The target was an ABM domain-containing protein from Elstera.

Target sequence: MSVFEIVEFTLKPGLDAEAFLALVPPTEAFCRAAPGFRQRWLTQGDAGRWLDIVEWADMASAHAAAEAFMRAPGVPDFVAAIDGPSVTMKHVTAQVHMAA

Starting binder sequence: QEEEEEEEREAAAIFFILYYLLNQLLDRLENFPDEKAEPLREEIKEYRRLVAENWDYFEEYGDDGSEDNETFFREMFSALRDLKEQLREIIEER

Predicted complex (target, then binder):
């Protein structure tokens, strides 16, 4: 039922993680207000690769959020930090869920 | 001028959204891997390449007063509507 949107990307050259993380709070506000939002993990991995992992209630919620995102306050600054051509995206569903 | 810089950041957001939406269409086609899906998949990849190329140009040279970005964006959103329609037709043909 839940859909996980997984977006992988790198940052533009010369931008460090601290500067990028300073651009994130407006996107947190967007997510909290978006219908169907459940959880988000913005993670950083090796070689400057980032994963933005968002749990949506369903695929329709994920699609609606994607369309509304471009009008959200602070989005242009957040997007400008991302190397656009590096972006990949997948939507997947959990087959097994375990929590502590 | 701060207002003009804000407009350039807004243009960058539109490039990203176009690229994101084209990737979303490709993601949907992964669940439909027959011969009828391949022409559409290739067409979407070509539009994605075009968006990436125009985006790279925009980042290198900026918005030097050109109104070509608005025309390009309008054309790309029109193409997206047509691609979505083609995807719907493929899904509905069984």
């Amino acid at each position: 039922m839940s859909v996980f949107e997984i977006v992988e990307f790198t940052l533009k050259p010369g931008l460090d993680a601290e500067a990028f993380l300073a651009l994130v709070p407006p996107t947190e506000a967007f997510c909290r207000a978006a219908p169907g939002f459940r959880q988000r993990w913005l993670t950083q991995g090796d070689a400057g690769r980032w994963l933005d992992i968002v749990e949506w209630a369903d695929m329709a919620s994920a699609h609606a959020a994607a369309e509304a995102f471009m009008r959200a306050p602070g989005v242009p600054d957040f997007v400008a930090a991302i190397d656009g051509p590096s972006v990949t995206m997948k939507h997947v569903t959990a087959q097994v869920h375990m929590a502590a | 001028q701060e207002e003009e810089e804000e407009e350039e950041r807004e243009a960058a957001a539109i490039f990203f959204i176009l690229y994101y939406l084209l990737n979303q269409l490709l993601d949907r086609l992964e669940n439909f891997p027959d011969e009828k899906a391949e022409p559409l998949r290739e067409e979407i990849k070509e539009y994605r390449r075009l968006v990436a190329e125009n985006w790279d140009y925009f980042e290198e040279y900026g918005d030097d007063g050109s109104e070509d970005n608005e025309t390009f964006f309008r054309e790309m959103f029109s193409a997206l509507r047509d691609l979505k329609e083609q995807l719907r037709e493929i899904i509905e043909e069984r």

All structures and outcomes here were computed, and none was confirmed by experiment.

## Mutant 1

Editing F to P at position 16 and Y to F at position 19 rendered the binder less potent in prediction than the starting design, the first template. Neither design could be placed reliably on the target, so contacts offered no explanation. Both positions lay in binder helix 1, which proline may have distorted.

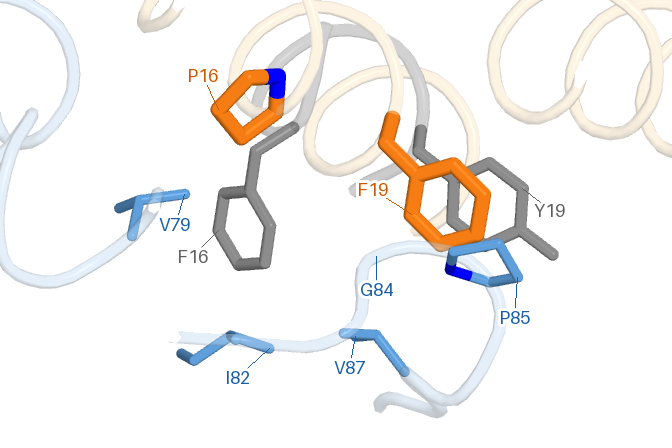
F to P at position 16 and Y to F at position 19 near target V79, I82 and V87, with old side chains gray, new ones orange and target residues blue. The close-ups each come from a single predicted structure, whose polar contacts are dashed; the text counts only contacts that most of the models share.

## Mutant 2

For E to A at position 5 with N to T at position 23, the computed verdict was beneficial, and this mutant became the template. A defined interface emerged. In helix 1, binder A5 made no lasting contact, while T23 rested against target M89. Threonine's methyl group plausibly suited that nonpolar strand residue, although neither edit was tested alone.

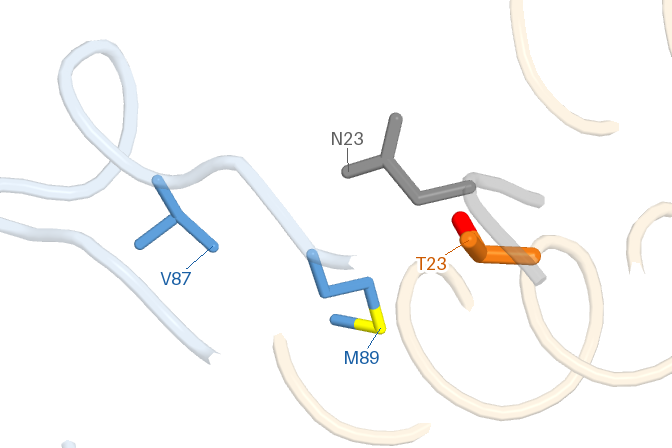
N to T at position 23, beside target V87 and M89.

## Mutant 3

Together, R to L at position 9, E to D at position 10, F to A at position 77 and K to S at position 84 impaired predicted binding, leaving no reliable placement. In helix 1, binder R9 had formed a salt bridge with target D77, while E10 only grazed target P76. In helix 3, binder F77 had touched target M70, and K84 had paired with target E67. Losing the positive charges and the aromatic ring was a plausible cause.

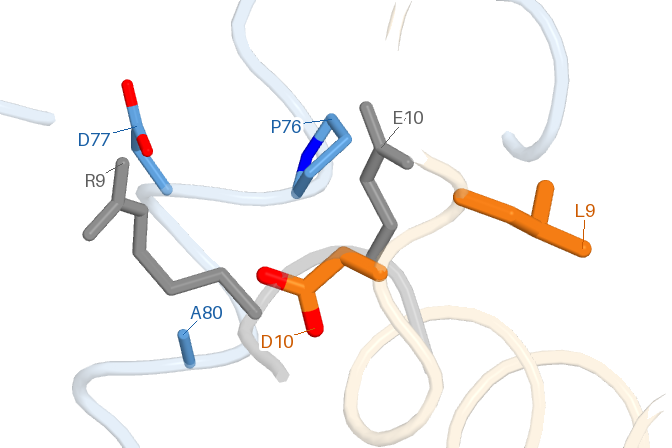
R to L at position 9 and E to D at position 10, overlaid on the template's pose near target P76, D77 and A80.

## Mutant 4

With I to L at position 17 and D to M at position 56, predicted affinity was lower than the template's, and the binding mode became uncertain. Binder I17 had leaned on target M70, while D56 in helix 2 had just reached target P85. These modest contacts did not explain the decline.

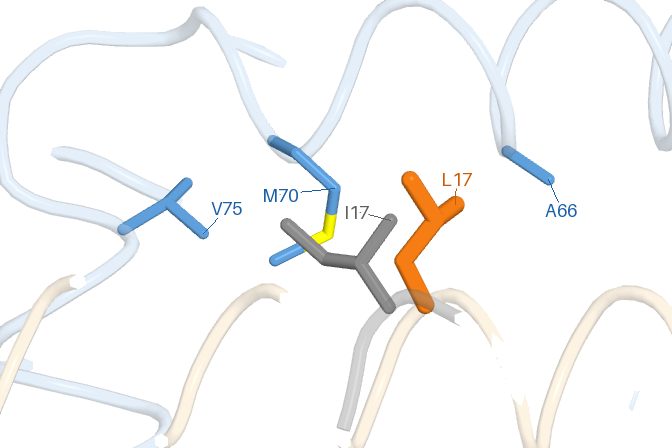
I to L at position 17, near target A66, M70 and V75.

## Mutant 5

The edits F to M at position 16, I to Q at position 17, Y to M at position 20 and E to R at position 38 made the binder far more potent in prediction, giving a new template. Binder M16 kept the phenylalanine's contacts with target V79 and V87 and added F69 and I82. Binder M20 gave up the tyrosine's hydrogen bond to target E5 but lay against target A66, F69 and M89. Binder Q17 traded contact with target M70 for hydrogen bonds to the backbone of target A66 and E67. Position 38, in helix 2, stayed off the interface.

Elsewhere, binder A13 met target M70 as binder F77 left it, and binder Y19 reached target V87. Flexible methionines may have fitted this hydrophobic surface well, but no single edit could be credited.

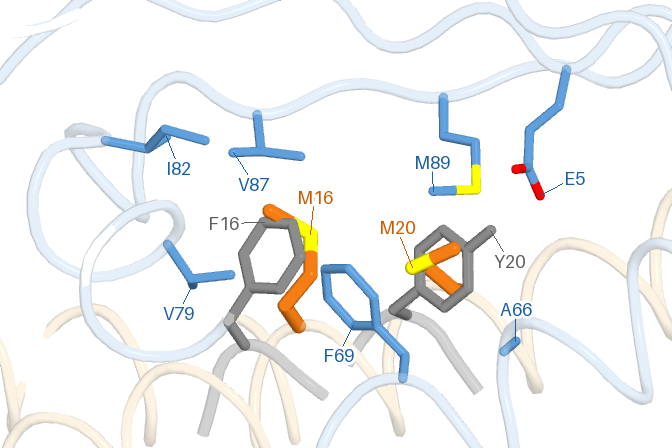
Y to M at position 20 and F to M at position 16, with target A66, F69, V79, I82, V87 and M89.

## Mutant 6

The pairing of M to F at position 16 and Q to T at position 24 was judged inconsequential for predicted binding. Binder F16 covered much the same patch, exchanging target I82 for V7. Binder T24 lost hydrogen bonds to target E5 and the A62 backbone but kept one to target H63. Hydrophobic bulk at 16 and a neutral polar group at 24 appeared sufficient.

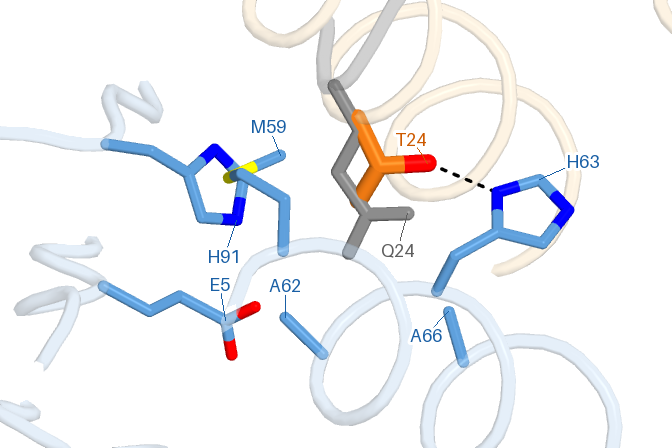
Q to T at position 24, among target E5, M59, A62, H63 and H91.

## Mutant 7

Combining Q to I at position 17, Y to Q at position 19, T to F at position 23 and W to Y at position 55 severely impaired predicted binding, and no dependable complex remained. Binder Y19 had lain on target V87 and T88, T23 on target M89, and W55 on target G84 and V87. Isoleucine at 17 had been accommodated earlier, so reduced aromatic cover or crowding at 23 seemed likelier causes.

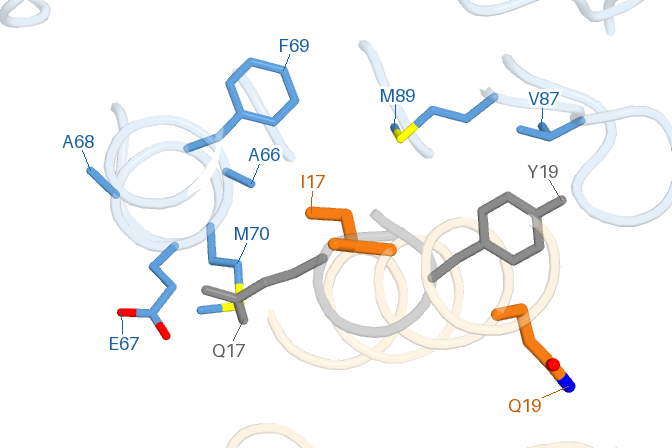
Q to I at position 17 and Y to Q at position 19, near target A66, E67, M70, V87 and M89.

## Mutant 8

After A to I at position 12, predicted affinity was about the same as the template's. The larger side chain turned a glancing approach to target V79 and A80 into firm contact, but binder A13 lost target M70. The gain and loss may have cancelled.

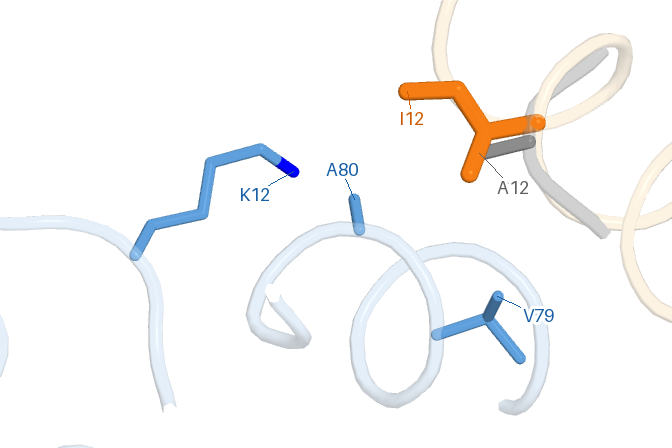
A to I at position 12, beside target K12, V79 and A80.

## Mutant 9

Changing I to T at position 14 and M to Q at position 16 left the binder far less potent in prediction, without a credible docked structure. Binder I14 had touched target M70, and M16 had sat among target F69, V79, I82 and V87. Both edits put polar groups against nonpolar surface, where shedding water would probably have been costly.

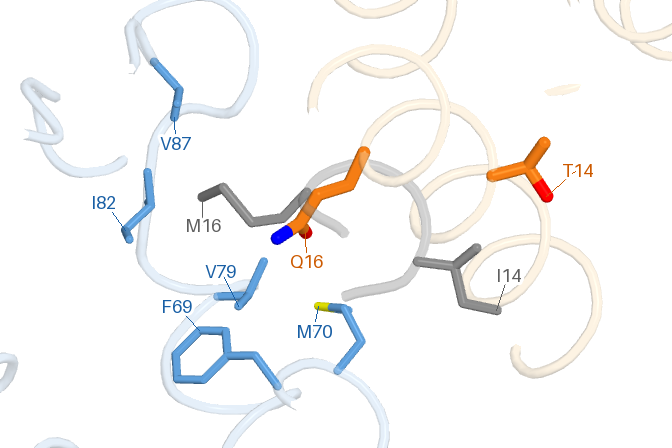
M to Q at position 16 and I to T at position 14, with target F69, M70, V79, I82 and V87.

## Mutant 10

For A to V at position 13 with D to R at position 56, the modelled effect was beneficial, and the mutant replaced the template. Both positions kept their partners: target M70 and P76 for binder V13, and target P85 for R56. Binder M16 and M20 now reached target M70, and Q24 bonded to the backbone of target H63, while Q17 lost its backbone hydrogen bonds. Closer hydrophobic packing around target M70 may have outweighed that loss.

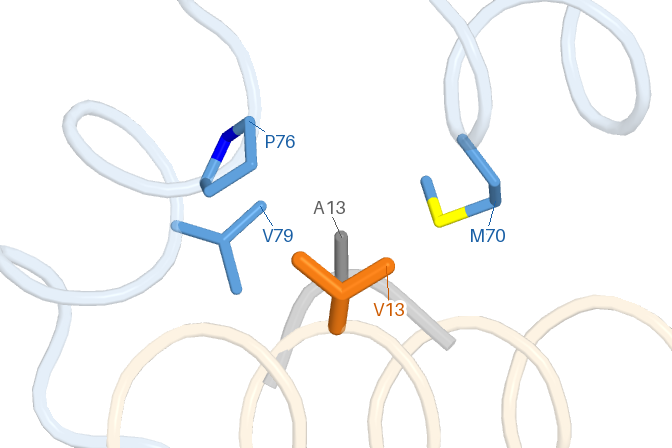
A to V at position 13, near target M70, P76 and V79.

## Mutant 11

Introducing Q to Y at position 17 and D to Y at position 27 did not appreciably move predicted binding. Binder Y17 spread from target M70 to A66 and E67. Binder Y27 gave up the aspartate's hydrogen bonds to target H63 and H91 but covered target V3, M59, H91 and T93. Meanwhile, binder M16 and M20 lost target M70. The added aromatic surface apparently only offset these losses.

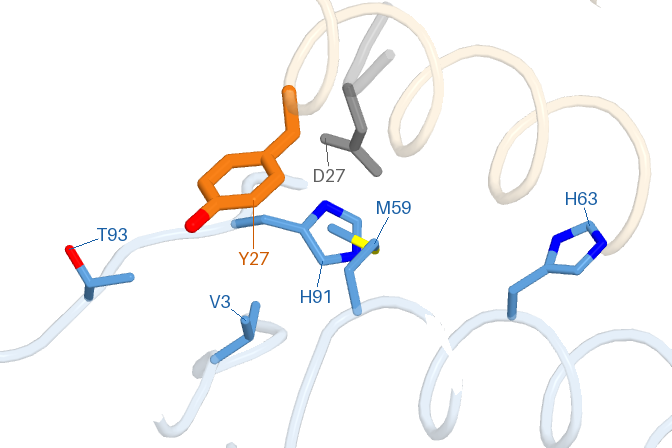
D to Y at position 27, among target V3, M59, H63, H91 and T93.

## Mutant 12

With D to N at position 27 and E to L at position 59, predicted affinity fell far below the template's. Binder N27 held target H91 but lost M59 and H63, without the wider reach of tyrosine. In helix 2, binder L59 exchanged a salt bridge to target K12 for contact with target P85, and binder E8 paired with that lysine. Binder M16 and M20 lost target M70, and Y19 lost target M89. This mutant alone could not separate the two edits.

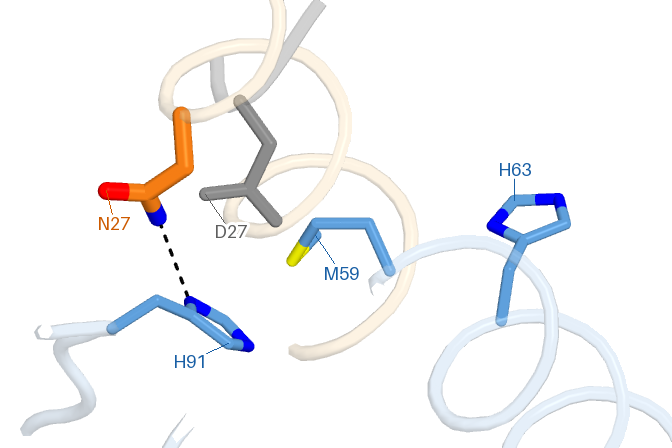
D to N at position 27, beside target M59, H63 and H91.

## Mutant 13

Editing Q to R at position 24 and R to M at position 48 made the binder less potent in prediction. Binder R24 gained a salt bridge with target E67 but lost the hydrogen bond to the target H63 backbone, and binder L21 lost target E67. Position 48, in helix 2, no longer brushed target M89. The new charge pair apparently did not compensate.

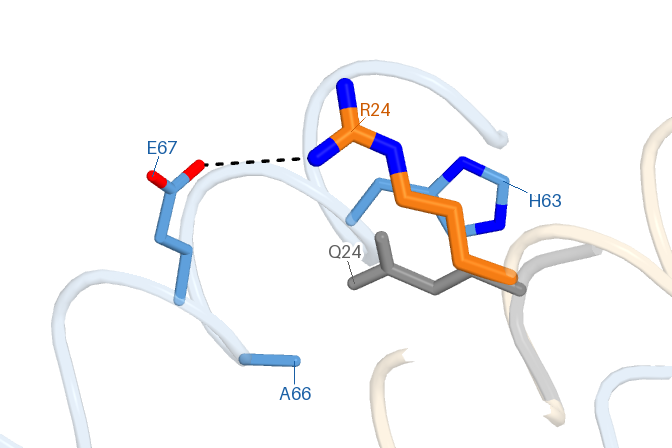
Q to R at position 24, near target H63, A66 and E67.

## Mutant 14

For M to L at position 20 with R to V at position 48, the computed verdict was strongly detrimental. Binder M20 had spanned target A66, M70 and M89, whereas L20 reached only M89. The shorter, branched leucine probably could not bridge the target's helix and strand. However, losing binder R48, which only skimmed target M89, may also have mattered, as both mutants lacking it declined.

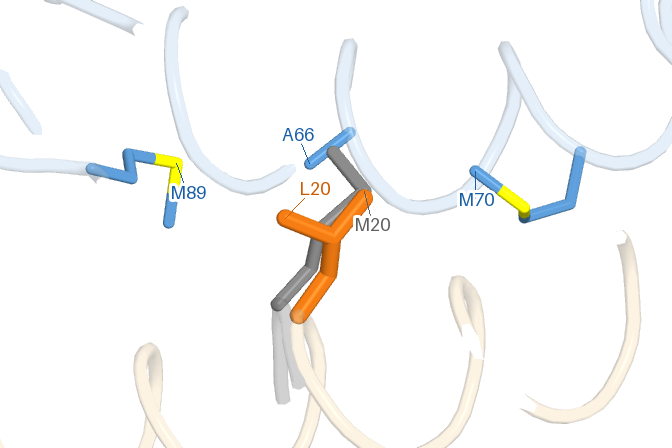
M to L at position 20, with target A66, M70 and M89.

## Mutant 15

The edit F to H at position 15 left predicted binding essentially unchanged. Although it lay in helix 1, neither side chain made lasting contact with the target, which probably explained the tolerance.

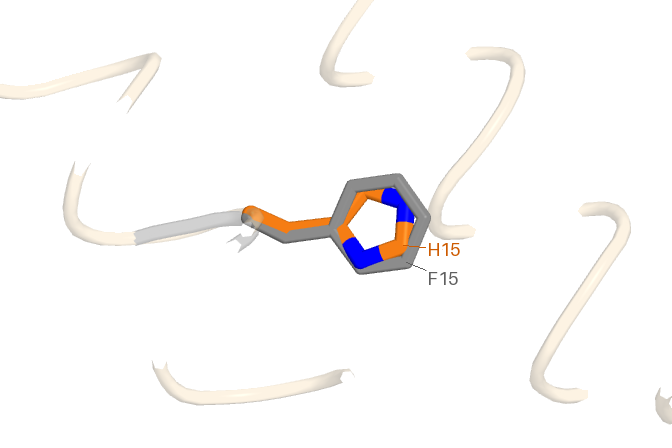
F to H at position 15, with no target residue close enough to be drawn.

## Mutant 16

With R to E at position 9 and T to D at position 23, predicted affinity was much lower, and the binder had no clear placement. Binder R9 had lain along target P76 and A80 and paired with D77, which glutamate would be expected to repel. Binder D23 placed a charge where threonine had met the nonpolar target M89. Either mismatch could have been responsible.

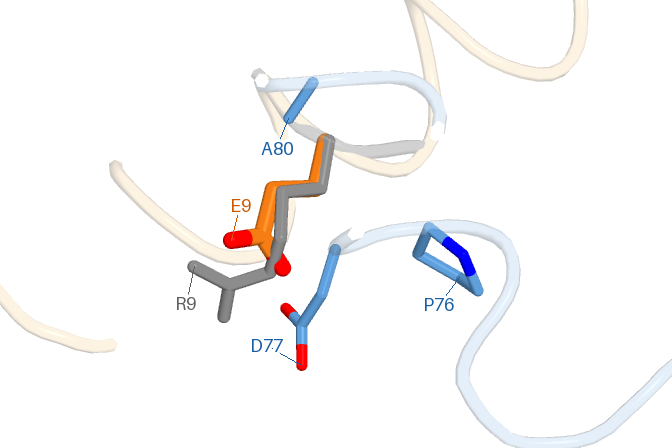
R to E at position 9, near target P76, D77 and A80.

## Mutant 17

On its own, E to L at position 59 rendered the binder more potent in prediction, and this mutant became the template. Leucine gave up the salt bridge to target K12 and settled against target P85, which binder W55 now also touched. Binder A12 met target A80, and Y19 bonded to the backbone of target M89. Nonpolar cover of the proline seemed worth more than the charge pair, perhaps because binder E8 could partner target K12 instead. This result implicated the position 27 edit in the decline of mutant 12.

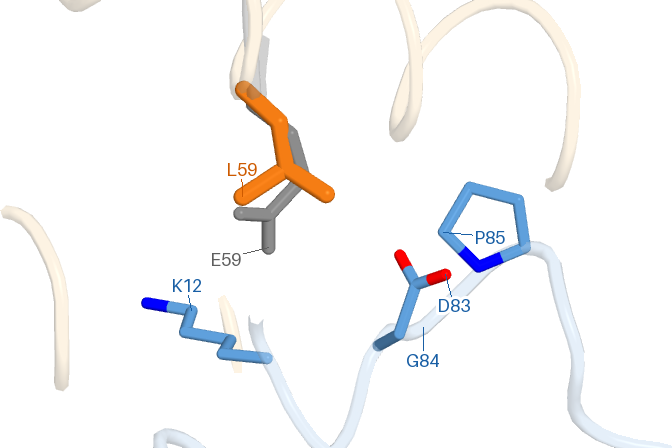
E to L at position 59, beside target K12, D83, G84 and P85.

## Mutant 18

The set of E to V at position 8, Q to G at position 17, L to I at position 21 and L to V at position 59 was strongly detrimental to predicted binding. Binder V8 lost the salt bridge with target K12, while G17 and V59 scarcely reached target M70 and P85, respectively. Binder I21 added target H63 to its contact with E67, but binder M16 lost target M70 and Y19 lost target M89. The smaller side chains probably loosened the interface, and glycine may have weakened helix 1.

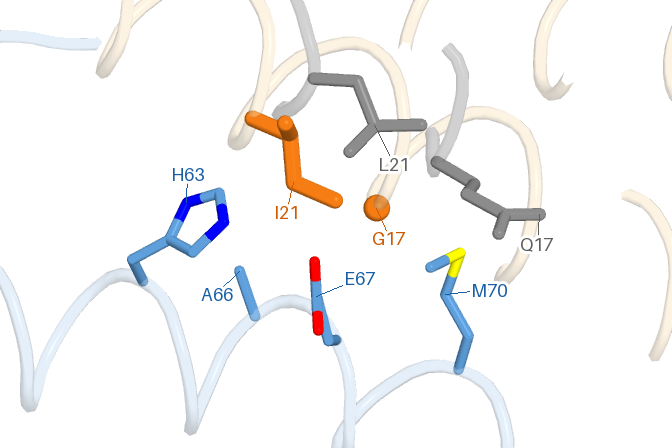
L to I at position 21 and Q to G at position 17, near target H63, A66, E67 and M70.

## Mutant 19

Together, W to R at position 55 and A to V at position 79 greatly impaired predicted binding, and no trustworthy complex was obtained. Binder W55 had covered target G84 and P85, a surface probably better suited to a broad ring than to charged arginine. Binder position 79 had been off the interface, though valine there could have disturbed helix 3.

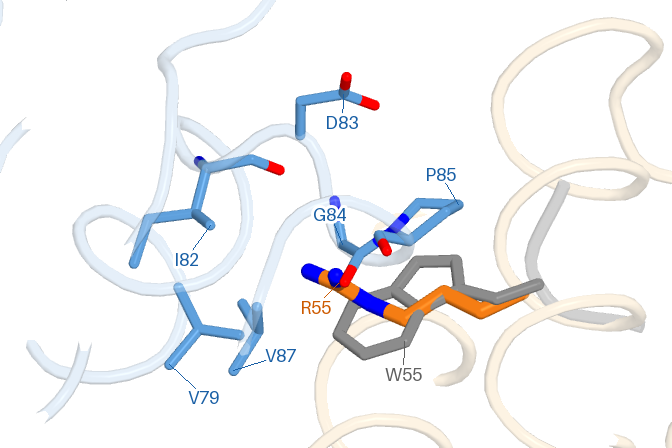
W to R at position 55, overlaid on the template's pose near target D83, G84, P85 and V87.

## Final design

Mutant 17 was the best design overall, combining the edits of mutants 2, 5, 10 and 17. Its interface was confidently modelled, and its predicted binding was far better than that of the starting design.

Final binder sequence: QEEEAEEEREAAVIFMQLYMLLTQLLDRLENFPDEKARPLREEIKEYRRLVAENWRYFLEYGDDGSEDNETFFREMFSALRDLKEQLREIIEER

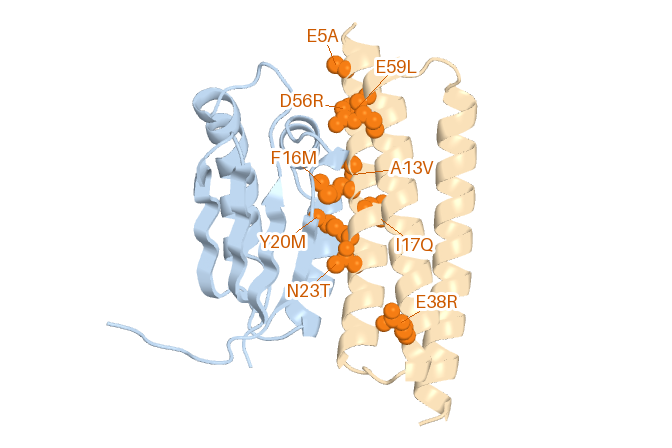
The final complex, with the target pale blue, the binder pale orange and side chains differing from the start as orange spheres.

The predictions favored a hydrophobic core on binder helix 1. This comprised V13 against target M70 and P76, a large nonpolar residue (M or F) at 16 against target M70, V79 and V87, and a long, flexible M20 spanning target A66, M70 and M89. Binder Y19 and the small, uncharged T23 covered the target surface from V87 to M89. On helix 2, binder W55, R56 and L59 gathered around target P85, with leucine at 59 the only improvement traced to a single edit.

Polar contacts were favored at the margins: binder E8 with target K12, R9 with target D77, Q24 (or T) with target H63, and D27 with target H63 and H91. Tyrosine was tolerated at binder positions 17 and 27, as were isoleucine at 12 and histidine at 15, but without predicted gain.

The predictions argued against proline or a polar residue at binder position 16, leucine at 20, a bulky or charged residue at 23, arginine at 24, asparagine at 27, and replacing R9 or W55. These cautions came from mutants with several edits, so each remained an inference.